The target is ribosome-binding factor A.

Target sequence: MAARPMHANPDLAGIWEKPRRRPARVADTIKTEIALLLLRKIKDPRLTQVTITNVSVTDDLAMARVFYSVYEDAAAEEAGQGLLKATGFIRSHLAHVLSMRHVPKLLFLYDESLRRQADMERLFHEIEQEDGSKTD

Starting minibinder: QSLLERLIDFLKRIVDKLVEQGLISESLAEKFKEIIEKLKYEDFQTVLLKMLKVAKEELSENEAYRVINMIADAYVKFMEANAQ

Every structure and outcome here is a computational prediction, with nothing measured in a laboratory.

Problem: Is predicted binding to the target increased, decreased or unchanged by the binder substitutions F44Y+Q45V+R66H?

Solution: Decreased. In the starting binder, F44 rests on target L107, while Q45 lies against target L84, L107 and F108 and hydrogen-bonds to the F108 backbone. Binder R66 sits near the like-charged target R116. Valine's side chain cannot make glutamine's hydrogen bond, a plausible cost, but the candidate cannot be placed reliably enough to tell. The start remains the working design.

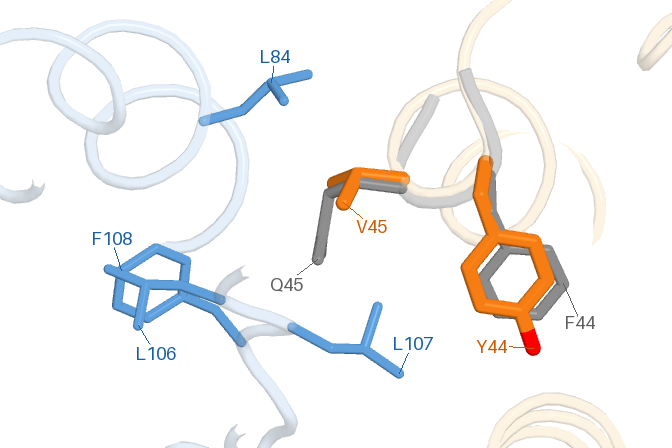
Q45V and F44Y are overlaid on the earlier pose near target L84, L107 and F108, with old side chains gray, new ones orange and target residues blue. Dashes in these pictures mark polar contacts in a single prediction; a bond that most other predictions lack is treated as absent in the text.

Problem: Is the L49E+V76A+E80Y candidate a weaker or stronger partner for the target?

Solution: Weaker, by prediction, so it is dropped. Binder L49 ordinarily touches target Q81 and L84, V76 leans on target R65, and E80 meets target T58 and hydrogen-bonds to the D59 backbone. The new arrangement is uncertain, but putting a charge beside a leucine, shrinking a valine and replacing a hydrogen-bonding acid could each hurt.

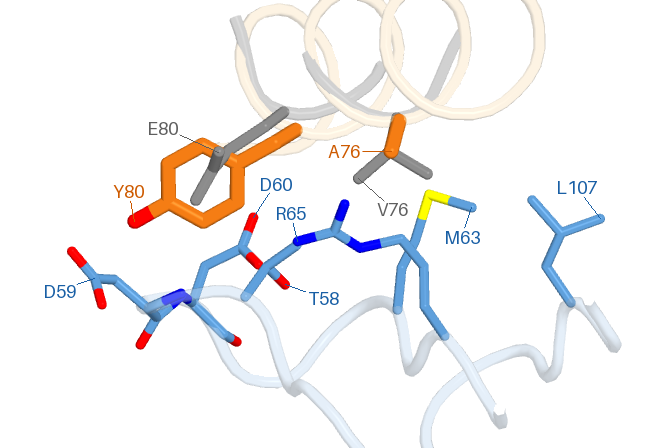
E80Y and V76A are overlaid on the earlier pose near target T58, D59, M63 and R65.

Problem: Does R13Y+I14F+L49M weaken or strengthen the binder's grip on the target?

Solution: It strengthens the predicted grip, and all three substitutions enter the working design. Binder positions 13 and 14, in helix 1, have no lasting target contact before or after. In helix 3, M49 keeps leucine's contact with target Q81 but gives up L84. These contacts do not explain the gain.

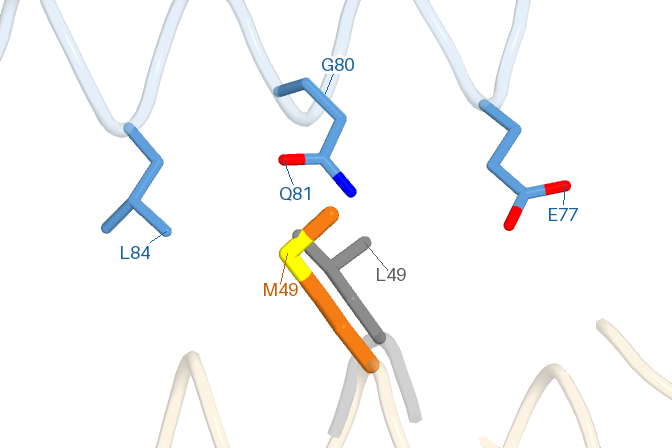
L49M is shown beside target E77, G80, Q81 and L84.

Problem: Does binding survive M49S+Y65A+R66M intact?

Solution: No, predicted binding weakens greatly, and the working design stands. Binder M49 covers target Q81, and the Y65 ring in helix 4 lies on target Y110 and E112. Serine and alanine offer much less surface, which may outweigh any relief from removing binder R66's charge near target R116. The candidate's own contacts are too uncertain to read.

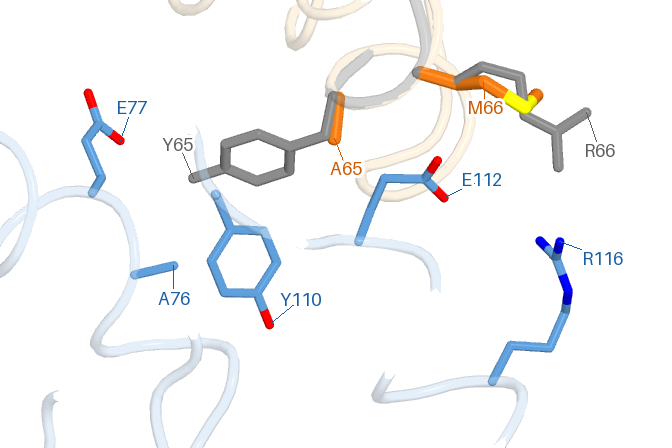
R66M and Y65A are overlaid on the earlier pose near target Y110, E112 and R116.

Problem: What is the binding consequence of F44M+K53I+K56A?

Solution: Reduced binding is predicted, so none is kept. Binder M44 touches target L107 as phenylalanine does, and binder Y75 gains a contact there too. However, binder K53 and K56 both give up salt bridges to target E77: I53 only grazes it, and A56 has no stable partner. Losing these charge pairs on helix 3 is a likely cause.

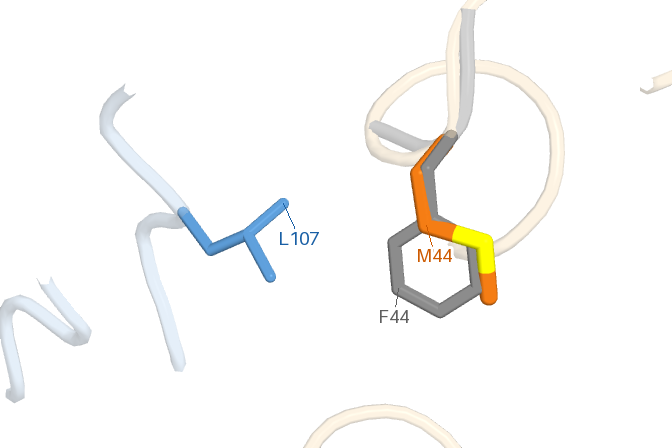
F44M is shown beside target L107, with the old binder laid onto the new pose.

Problem: Is predicted binding increased, decreased or unchanged by Y13E+L39I+N62L?

Solution: Increased, by a large margin, and all three are carried forward. Binder N62 in helix 4 only brushes target R115, whereas L62 nestles against target E112, R115 and R116. Charged side chains have hydrocarbon stems, which can make a seat for leucine. Binder Q45 and L48 also pick up packing on target F108 and L107, respectively. Binder positions 13 and 39 stay off the interface, so N62L is the most visible explanation, though it is not tested alone.

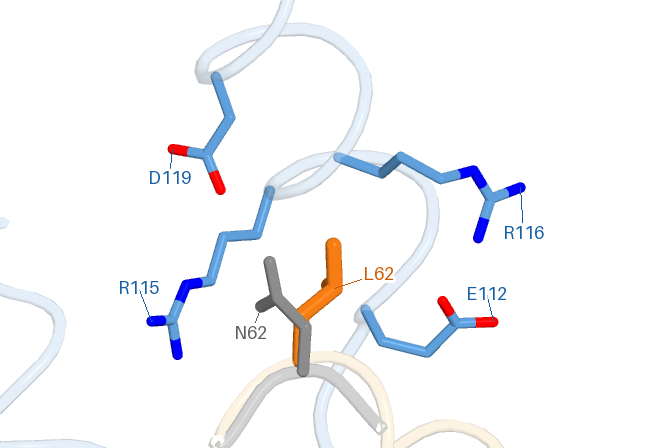
N62L is shown among target E112, R115, R116 and D119.

Problem: Does Q45M+E61K+L62M make a weaker or stronger partner for the target?

Solution: A far weaker one in the prediction, so it is discarded. No dependable pose emerges, leaving only the old contacts as clues. Methionine cannot reproduce binder Q45's hydrogen bond to the target F108 backbone. E61K puts a positive charge where an acid pairs with target R115, and L62M may loosen the neighboring fit against target E112, R115 and R116.

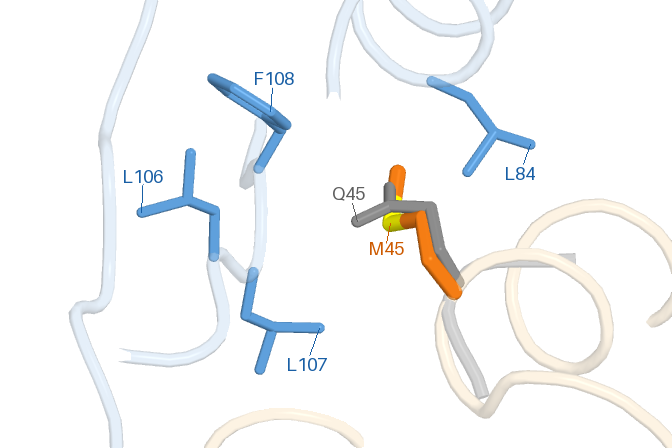
Q45M is shown near target L84, L106, L107 and F108.

Problem: Would you expect F32L+E57G+K77D to weaken or strengthen the grip on the target?

Solution: It strengthens the modelled grip, and the working design adopts all three. These binder positions lie in helices 2, 3 and 4, and none holds a steady contact with the target before or after. An effect on the binder's own packing or charge is possible, but the contacts offer no explanation.

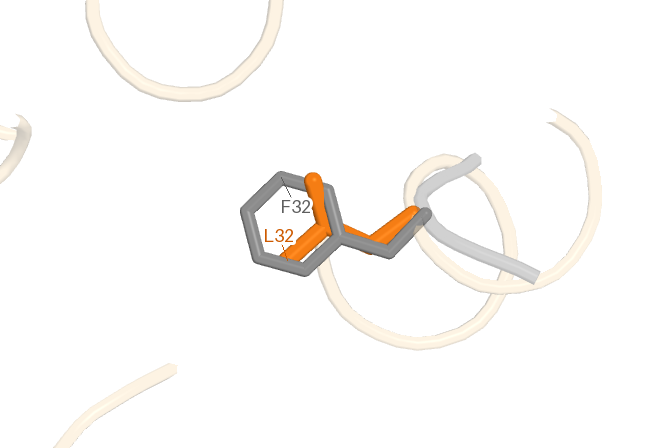
F32L is shown with no target residue near enough to draw.

Problem: Does binding come through K56L+E61R+E80P intact?

Solution: No, it is predicted to weaken sharply, and the candidate is set aside. Binder L56 still touches target E77 but cannot form a salt bridge. Binder R61 leaves target R115 to lie on target D73 and pair with E77, which binder Y65 also engages. Binder P80 keeps target T58 but loses the hydrogen bond to the D59 backbone, and proline may distort the end of helix 4. The new contacts apparently fail to cover these costs.

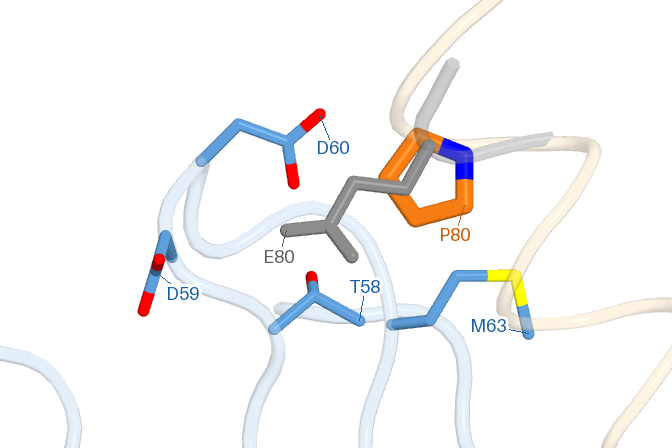
E80P is shown beside target T58, D59, D60 and M63.

Problem: How would you summarise the effect of K53D+E61I+L62E on binding?

Solution: Predicted binding is reduced, and the working design is retained. Binder K53 by now only skims target E77, but D53 brings a like charge close to it. Binder I61 loses the salt bridge to target R115, and E62 abandons leucine's seat on target E112, R115 and R116. Repulsion and lost packing probably outweigh a new salt bridge from binder D43 to target K105.

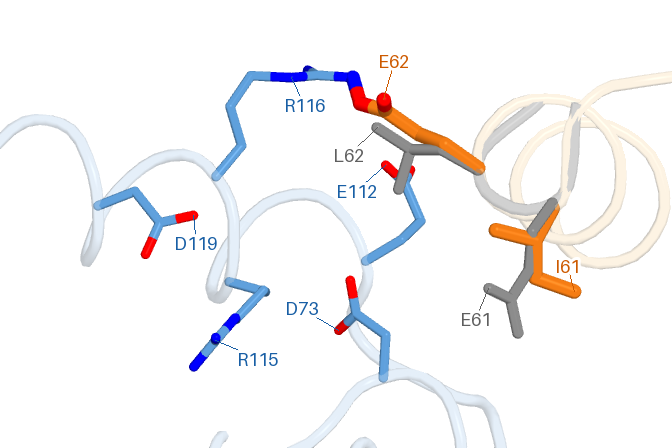
L62E and E61I are shown near target D73, E112, R115 and R116.

Problem: Would you classify predicted binding after L48Y+E61Y+Y65W as increased, decreased or unchanged?

Solution: Essentially unchanged, so the substitutions are not adopted. Binder Y48 trades target L107 for L109 and a hydrogen bond to the Y110 backbone. Binder Y61 trades the salt bridge with target R115 for packing and a backbone hydrogen bond at target D73. Binder W65 still covers target A76, Y110 and E112, but rests against E77 instead of hydrogen-bonding to its backbone. Other contacts form, while binder L62 and A72 lose packing, so gains and losses seem to cancel.

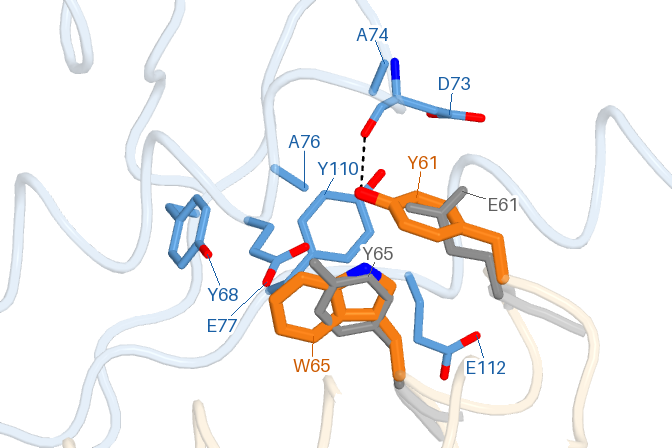
Y65W and E61Y are shown among target D73, A76, E77, Y110 and E112.

Problem: Is the D43M+K53R+L62D candidate a weaker or stronger partner?

Solution: Much weaker, as computed, and it goes no further. Binder D43, in a loop, makes only glancing contact with target L84 and K105, as does binder K53 with target E77. Binder L62 has more to lose, since a short, charged aspartate is a poor stand-in along target E112, R115 and R116. Without a trustworthy pose, this remains an inference.

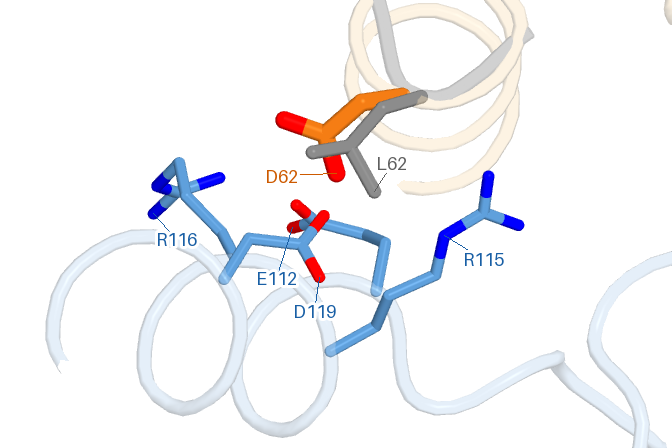
L62D is overlaid on the earlier pose near target E112, R115, R116 and D119.

Problem: Does I39L+M49F+E61S loosen or tighten the binder's hold?

Solution: Neither, the predicted hold is about the same, and the working design stays. Binder F49 keeps methionine's contacts with target G80 and Q81 and adds L84, while binder L48 slips off target L107. Binder position 39 remains off the interface. S61 gives up the salt bridge to target R115, again suggesting that this pair can be spared.

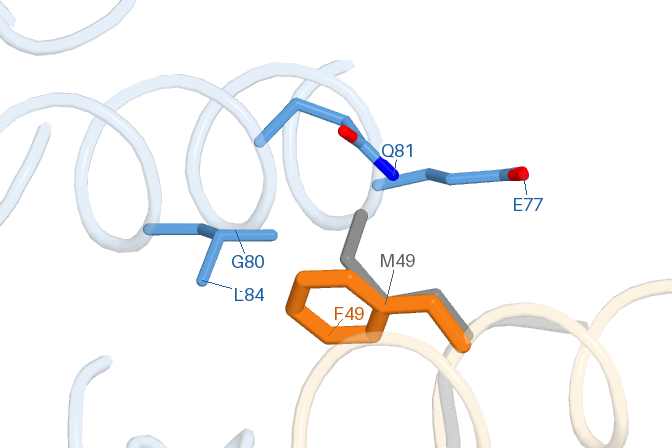
M49F is shown beside target E77, G80, Q81 and L84.

Problem: Does K56N+Y75F+E80R leave binding intact?

Solution: No, modelled binding falls steeply, and nothing is kept. The candidate's placement is unclear, but each substitution threatens a polar link. Asparagine lacks binder K56's charge for target E77. Phenylalanine could still cover target M63 but lacks binder Y75's hydroxyl for target K105. Arginine might suit the acidic target D59 and D60 by charge, yet may not preserve binder E80's hydrogen bond to the backbone there.

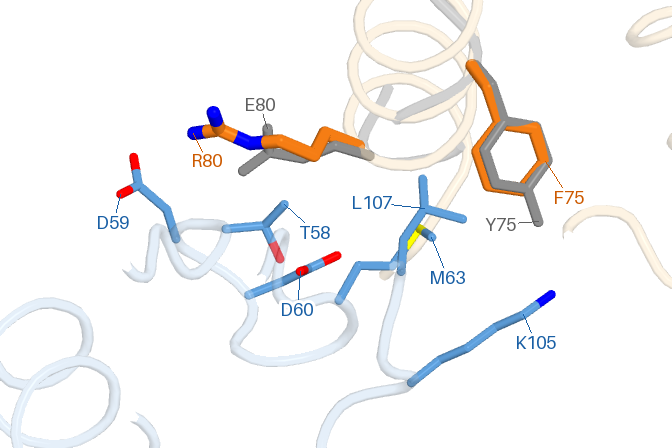
E80R and Y75F are overlaid on the earlier pose near target D59, D60, M63 and K105.

Problem: What does L48Q+L52G+V76L mean for binding?

Solution: Greatly reduced binding is predicted, so the working design holds. Binder Q48 exchanges packing on target L107 for a hydrogen bond to the F108 backbone. Binder G52 loses leucine's contact with target E77, and glycine may destabilise helix 3. Binder L76 adds target L107 to M63 and R65, and binder D77 pairs with R65, while binder E61 parts from target R115. The added contacts seem not to replace the packing lost from helix 3.

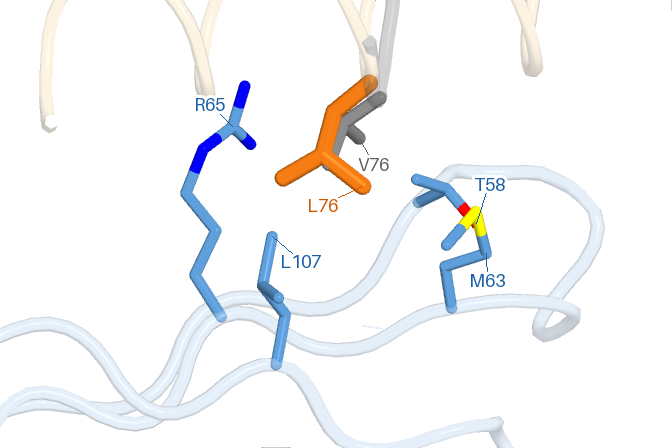
V76L is shown among target T58, M63, R65 and L107.

Problem: Is predicted binding increased, decreased or unchanged with L48E+M49L+V76I?

Solution: Decreased, and by a lot, so this candidate is dropped. Binder E48 hardly reaches target L107, F108 and L109, a hydrophobic stretch that probably disfavors its charge. Binder L49 touches target Q81 and L84, and I76 adds target L107 to M63 and R65. Meanwhile binder Q45, E61 and L62 lose contacts with target F108, R115 and R116, respectively. Either the charge at 48 or the extra bulk at 76 could be shifting the fit.

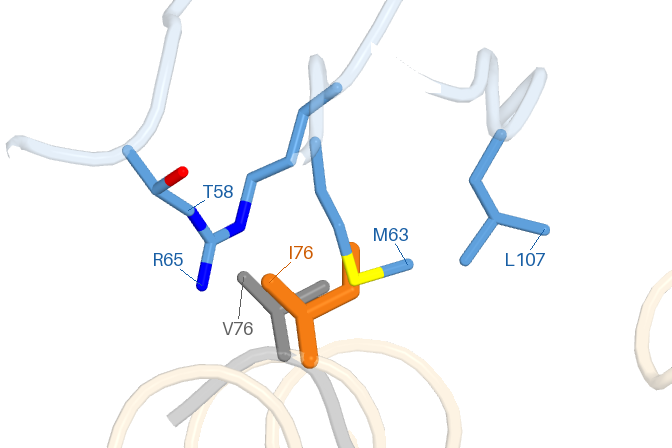
V76I is shown among target T58, M63, R65 and L107.

The best design overall carries R13E+I14F+F32L+L39I+L49M+E57G+N62L+K77D relative to the start. It is predicted to bind far better, with a confidently modelled interface.

Final sequence: QSLLERLIDFLKEFVDKLVEQGLISESLAEKLKEIIEKIKYEDFQTVLMKMLKVAKGELSELEAYRVINMIADAYVDFMEANAQ

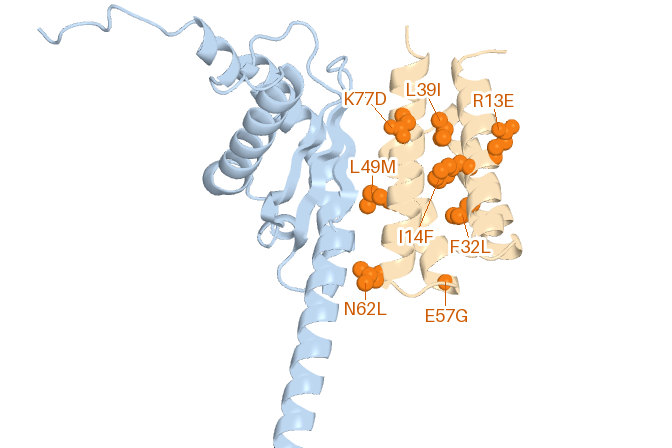
The whole final complex shows the target in pale blue, the binder in pale orange and the side chains that differ from the start as orange spheres.

The predictions favor a binder that meets this target with helices 3 and 4, although each residue's role is inferred from grouped substitutions. On binder helix 3, they favor F44 and L48 against target L107, Q45 hydrogen-bonded to the target F108 backbone, a large nonpolar residue such as methionine or phenylalanine at 49 over target G80 and Q81, and L52 and a positive K56 beside target E77.

On binder helix 4, they favor leucine at 62 along target E112, R115 and R116, an aromatic ring at 65 on target Y110, tyrosine at 75 reaching target M63 and K105, a compact valine at 76 on target M63 and R65, and glutamate at 80 for the target D59 backbone. Binder N69, A72, D73 and M79 also contact the target but are never varied. Binder position 61 appears to tolerate serine or tyrosine, and 48 tyrosine.

The predictions disfavor candidates with an acid at binder position 53 or 62, a positive charge at 61, glutamine or glutamate at 48, serine or glutamate at 49, a very small residue at 52 or 65, or the loss of the polar links made by Q45, K56 and E80.